User: The target is a YhaI family protein from Bacillaceae, and the binder is a 126-residue nanobody.

Target: MGTNGKMENLLFQIKLLTQTSDLKRFPFTKLVIQHQLTEEEYEEIFHLLDKLNDEFIQQKEEGFLNFEPLLLHFVGMLTTKLNPFETIDALKKEGHYPSLMDVFLDAHKQRVKTN

Starting design: EVQLLESGGGLVQAGDSLRLSCAASGRTSRLSAMGWFRQAPGKEREFVAAIKLTSGRTYYADSVKGRFTISRDNAKNTVYLQMNSLKPEDTAIYYCAAKNITGPPDPYNEEQYDYWGQGTQVTVSS

What site does the nanobody face?

Reply: A mostly helical, acidic stretch, including target E43, D50 and D54, with aromatic surface from Y42, F46, H47 and the loop residue Y97. All structures and binding outcomes here are computed predictions, not laboratory measurements. Numbering runs sequentially along each chain and follows no antibody scheme.

User: Binder K52, in CDR2, forms salt bridges with target D50 and D54. What does K52R do?

Reply: That candidate is expected to be a much weaker binder than the start, which remains the working design. It has no reliable pose. Since the charge is preserved, arginine's broader tip may fit poorly between the two aspartates.

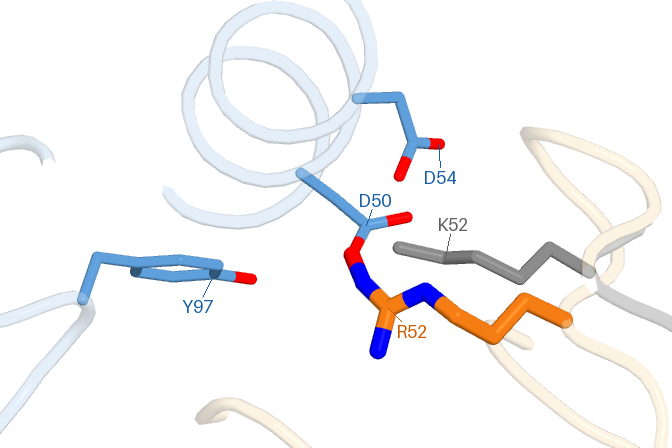
K52R beside target D50, D54 and Y97, with the old side chain gray, the new one orange and target residues blue. Dashes in these pictures mark polar contacts in a single prediction; the description keeps to bonds found in a majority of the models.

User: Binder S29 grazes target H47, and binder P105 rests against target Y97. What about S29N with P105T?

Reply: A weaker binder is expected, so neither is kept. The pose is uncertain. Losing proline could loosen CDR3, but the two mutations' effects cannot be separated.

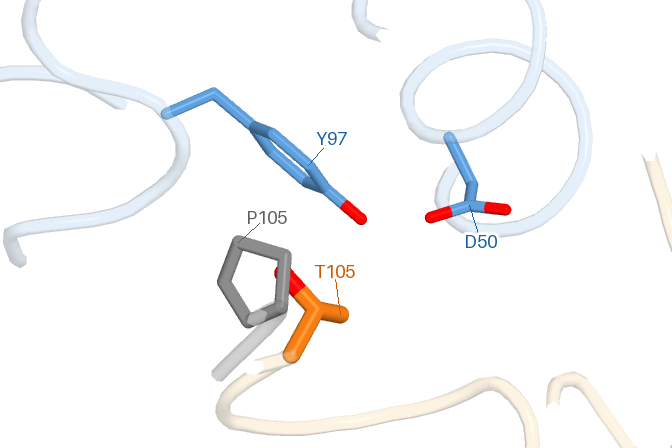
P105T near target D50 and Y97.

User: Suppose P105I is paired with T102Y, whose threonine lies against target Y42 and F46.

Reply: The pair is expected to make a weaker binder and is dropped. No dependable placement emerges. Tyrosine might crowd the aromatic patch, or isoleucine might alter the loop near target Y97.

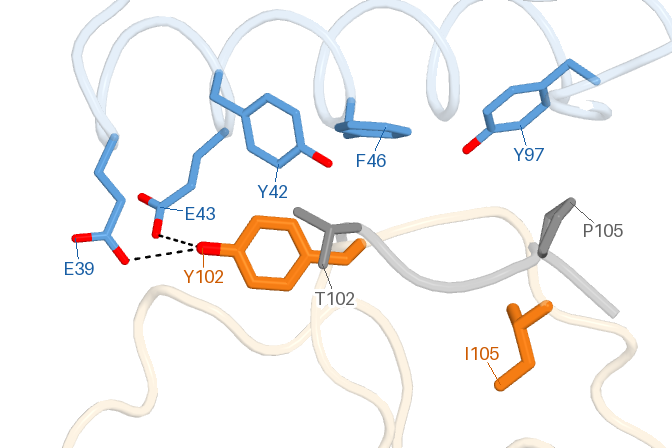
T102Y and P105I with target E39, Y42, E43, F46 and Y97.

User: Binder R57, in CDR2, only brushes target I57 and E61. How does R57Y fare?

Reply: It is expected to be a weaker binder, so arginine stays. The new contacts are unclear, but a positive charge may help near this acidic surface even with little direct contact.

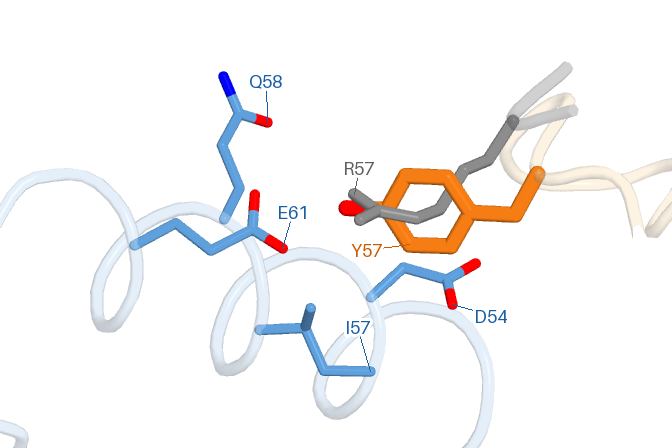
R57Y with target D54, I57, Q58 and E61.

User: And N100G, at a CDR3 residue with no lasting target contact?

Reply: Expect a much weaker binder. The candidate cannot be placed reliably, and contacts do not explain the loss. Glycine may make CDR3 too flexible.

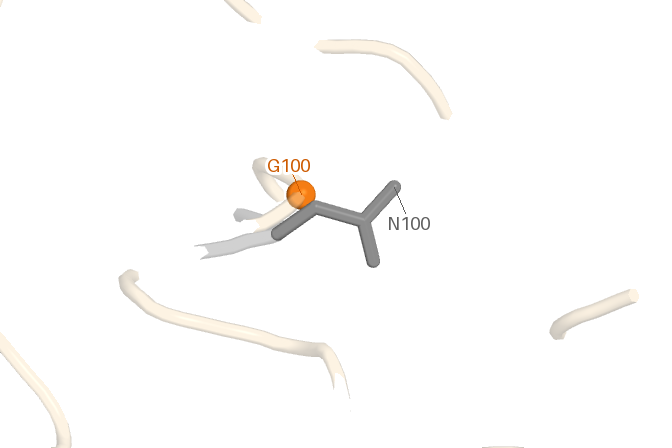
N100G, with no target residue close enough to be drawn.

User: Next door, binder I101 nestles against target E43, F46, H47 and D50. What happens with I101W?

Reply: This is expected to be a far weaker binder, and it is set aside. There is no trustworthy pose, though tryptophan is plausibly too large to sit so close to the helix.

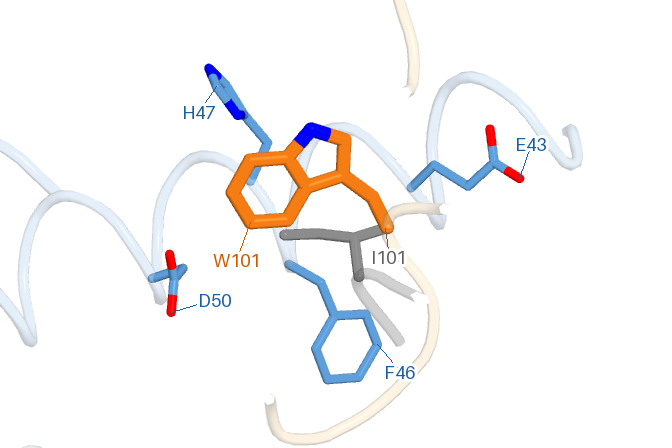
I101W with target E43, F46, H47 and D50.

User: What about K52I, replacing the lysine that pairs with target D50 and D54?

Reply: A much weaker binder is expected, with no settled pose. Isoleucine cannot form either salt bridge. Together with K52R, this suggests that both lysine's charge and its shape matter.

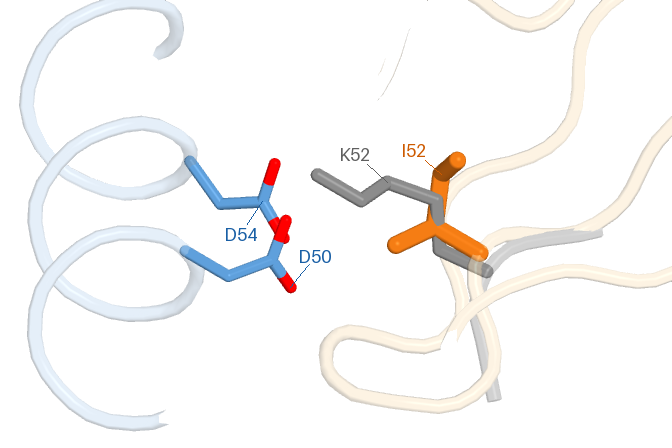
K52I laid onto the earlier design's pose, with target D50 and D54.

User: How does T102M alone do, where threonine meets target Y42 and F46?

Reply: The candidate is expected to be a far weaker binder, leaving the start as the working design. Its contacts are unresolved. Methionine often suits aromatic neighbours, so the loss may reflect threonine's branched shape or its hydroxyl.

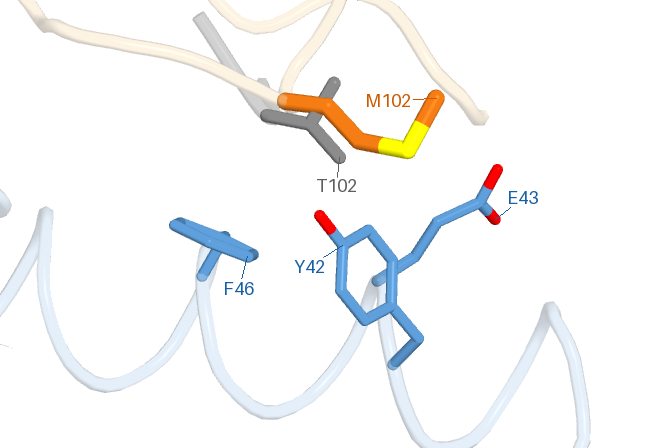
T102M with target Y42, E43 and F46.

User: And I101V, at the isoleucine touching target E43, F46, H47 and D50?

Reply: This one is expected to be a stronger binder and becomes the working design. Valine keeps the contacts with target E43, F46 and H47, though not with D50 in this pose. Being one carbon smaller and still branched, it may let the loop sit more comfortably.

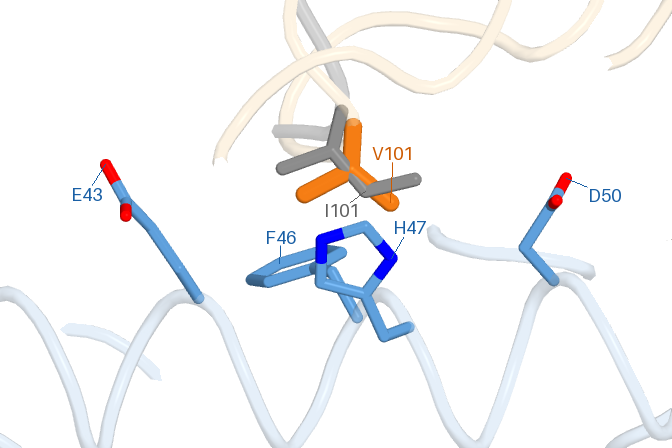
I101V with target E43, F46, H47 and D50.

User: In that design, binder R30 in CDR1 forms salt bridges with target E39 and E43, and binder R57 forms one with target E61. What do R30K and R57Y do together?

Reply: They are expected to give a much weaker binder, so both are discarded. The pose is undetermined. Tyrosine gives up the charge facing E61, and lysine may pair differently with the glutamates, so either could contribute.

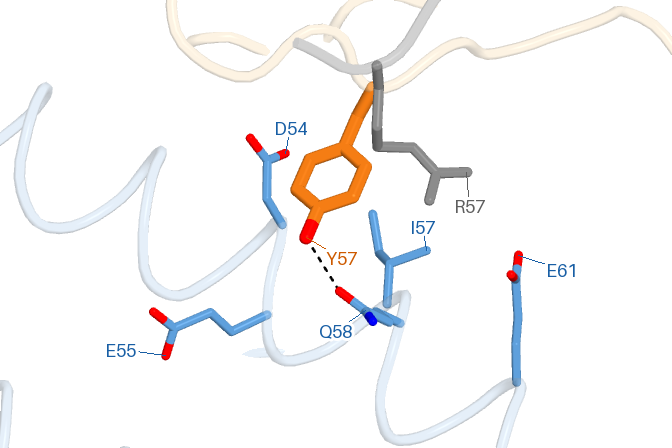
R57Y with target D54, E55, I57, Q58 and E61.

User: Binder T54, in CDR2, hydrogen-bonds to target D50. What about T54Y?

Reply: Against this working design, a far weaker binder is expected, and threonine stays. No reliable pose shows why. In this setting, tyrosine may lose the hydrogen bond without finding a replacement.

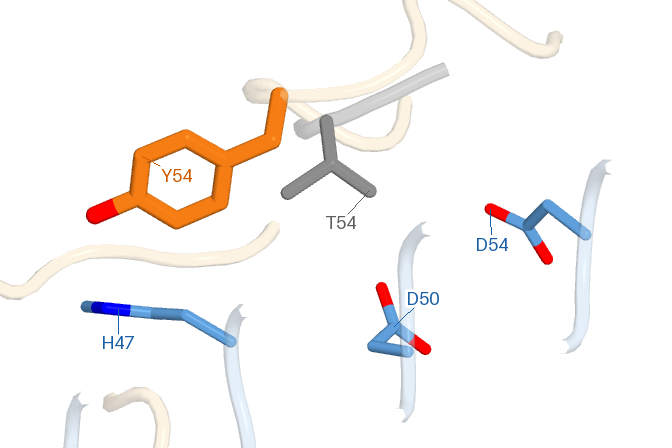
T54Y with target H47, D50 and D54.

User: Consider R30Y with G103R. The arginine pairs with target E39 and E43, while the CDR3 glycine has no persistent contact.

Reply: The candidate is expected to be a stronger binder, and both mutations join I101V in the working design. Binder Y30 lies against target E40, E43, E44 and H47 and hydrogen-bonds to E44, while binder R103 finds no regular partner.

Elsewhere, binder T54 gains packing with target K51 and a hydrogen bond to target D54, and binder N100 gains one to target E43. Binder R27 loses its salt bridge to target E39, and binder S29 its backbone hydrogen bond to target H47. The ring's broad contact is a plausible cause, but R103 could help through charge or loop shape, so neither earns sole credit.

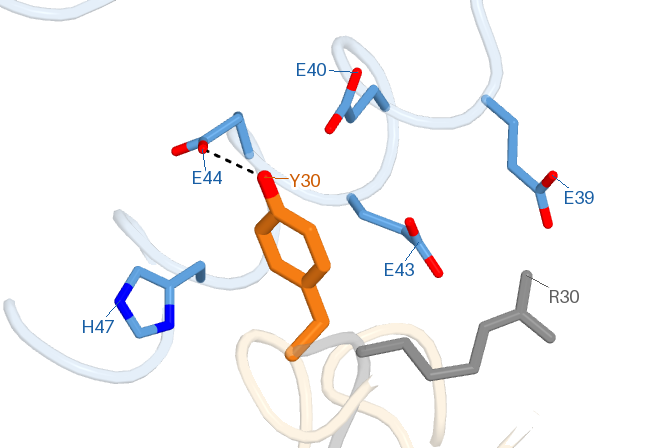
R30Y with target E39, E40, E43, E44 and H47.

User: Binder V101 touches target E43, F46 and H47. What does V101W give?

Reply: It is expected to be a much weaker binder, so valine stays. No convincing pose is found. With valine favored over isoleucine, and tryptophan disfavored in both backgrounds, space here looks limited.

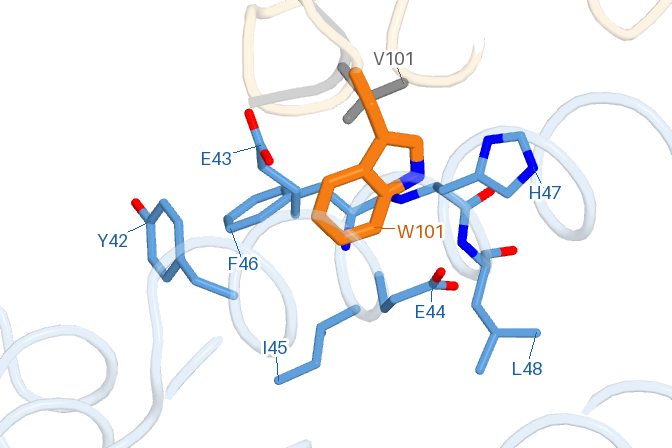
V101W laid onto the earlier design's pose, with target residues Y42 through L48.

User: What about Y30L with S55H? The tyrosine spans target E40, E43, E44 and H47, and the CDR2 serine touches and hydrogen-bonds to target D54.

Reply: Expect a far weaker binder; neither mutation is carried forward. Its placement is uncertain. Leucine cannot make tyrosine's hydrogen bond to E44, and histidine may be too bulky beside D54, but their shares are unknown.

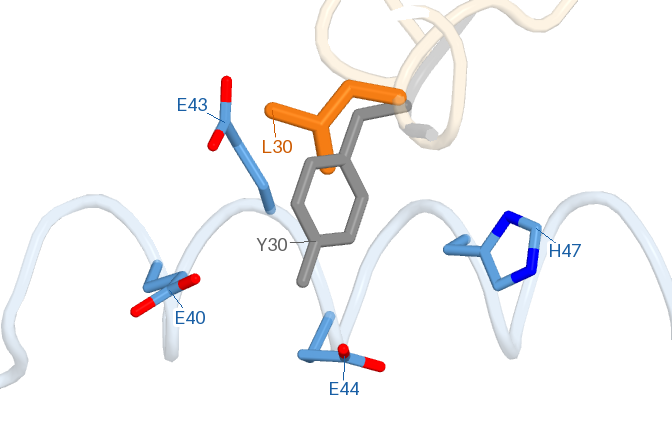
Y30L laid onto the earlier design's pose, with target E40, E43, E44 and H47.

User: And P105Y, at the proline resting on target Y97?

Reply: A weaker binder is expected, so proline remains. The tyrosine loses that packing and only skims target D54 and I57. This single mutation suggests that proline's compact, rigid ring suits the spot, consistent with the earlier pairs that replace it.

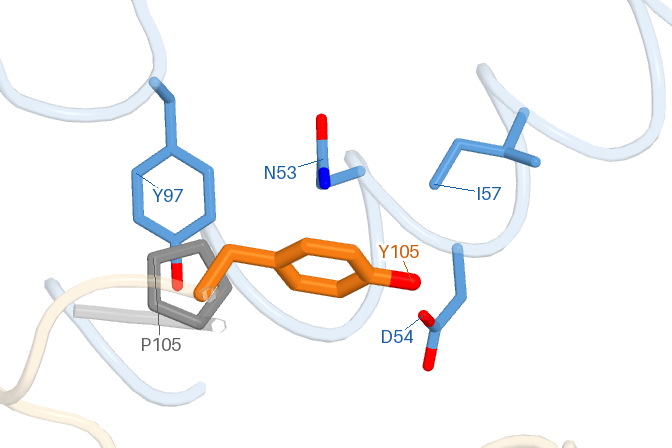
P105Y with target N53, D54, I57 and Y97.

User: Binder R27, in CDR1, now forms a salt bridge with target E43, and binder T102 contacts target Y42, E43 and F46. How do R27Q and T102R fare?

Reply: The result is expected to be about as strong a binder, and the working design stays unchanged. Binder Q27 has no stable contact, while R102 keeps threonine's packing partners and adds salt bridges to target E39 and E43. The gained bridges may offset the lost one. Length alone therefore seems unlikely to explain the T102M result.

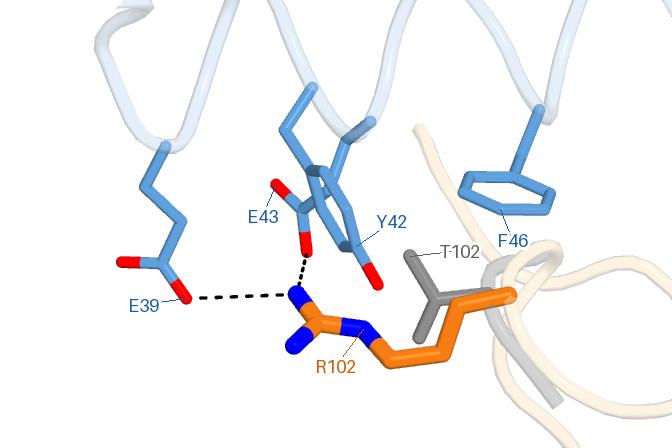
T102R with target E39, Y42, E43 and F46.

User: What does T54Y do in the current working design, where threonine hydrogen-bonds to target D50 and D54 and touches K51?

Reply: Here it is expected to give a stronger binder, and it is adopted. Binder Y54 lies along target K51, D54 and E55 and hydrogen-bonds to E55. Binder S55 adds a backbone hydrogen bond to target D54, while binder Y30 and V101 lose packing with target E40 and E43, respectively.

The same mutation is strongly disfavored before R30Y and G103R are present. That pair may shift how the nanobody sits, giving the ring a surface it can reach.

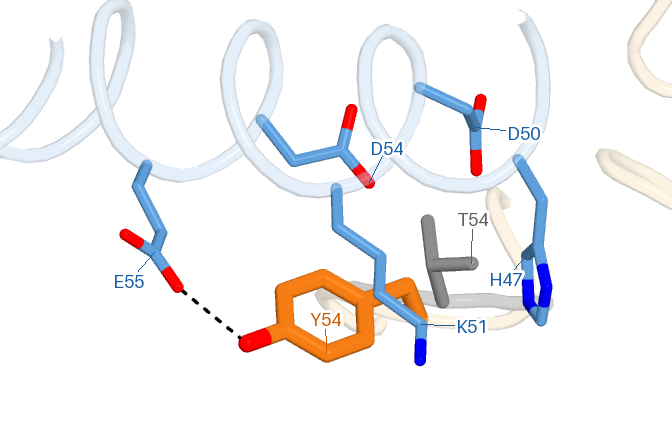
T54Y with target H47, D50, K51, D54 and E55.

User: What about Y54T with N100G? The tyrosine covers target K51, D54 and E55, and the asparagine just reaches target E43.

Reply: That candidate is expected to be a weaker binder and is not kept. Binder T54 touches target D50 and hydrogen-bonds to D50 and D54, while binder G100 has no consistent contact. Binder Y30 and V101 regain target E40 and E43, but binder S55 loses its backbone bond to target D54. Undoing the tyrosine probably costs something, and glycine's share is unclear.

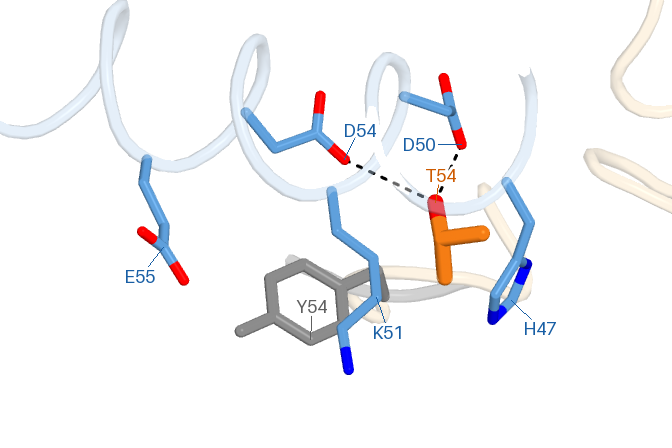
Y54T with target H47, D50, K51, D54 and E55.

User: Which design comes out best overall?

Reply: The one carrying R30Y, T54Y, I101V and G103R. It is expected to be a much stronger binder than the start, with moderate confidence in its predicted interface.

Final design: EVQLLESGGGLVQAGDSLRLSCAASGRTSYLSAMGWFRQAPGKEREFVAAIKLYSGRTYYADSVKGRFTISRDNAKNTVYLQMNSLKPEDTAIYYCAAKNVTRPPDPYNEEQYDYWGQGTQVTVSS

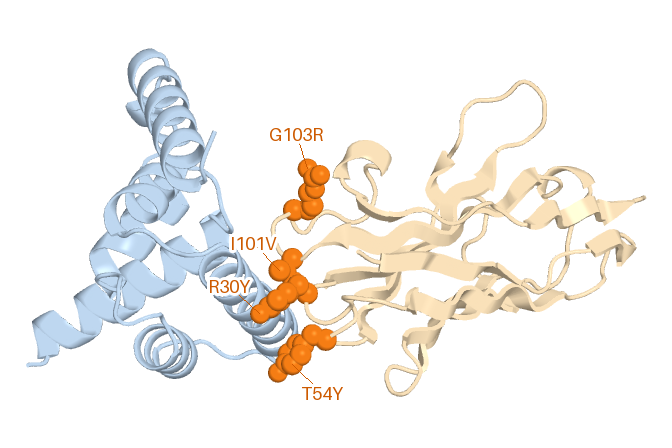
The whole final complex, with the target pale blue, the binder pale orange and side chains that differ from the start as orange spheres.

User: What does this target want from a binder?

Reply: The predictions favor well-placed positive charges along its acidic surface: binder K52 against target D50 and D54, binder R57 against target E61, and binder R27 against target E43. Lysine appears particularly important at 52, whereas R27 can be given up when arginine arrives at 102.

They also favor compact CDR3 side chains on the aromatic patch: valine at 101 against target F46 and H47, threonine at 102 against target Y42 and F46, and proline at 105 against target Y97. On either side, binder Y30 and Y54 combine packing with hydrogen bonds to target E44 and E55, and the small binder S55 bonds to target D54. Y30 is favored as a pair with R103, and Y54 only with that pair present.

The predictions argue against tryptophan at 101, methionine at 102, glycine at 100, tyrosine at 57, and replacing binder K52 or P105.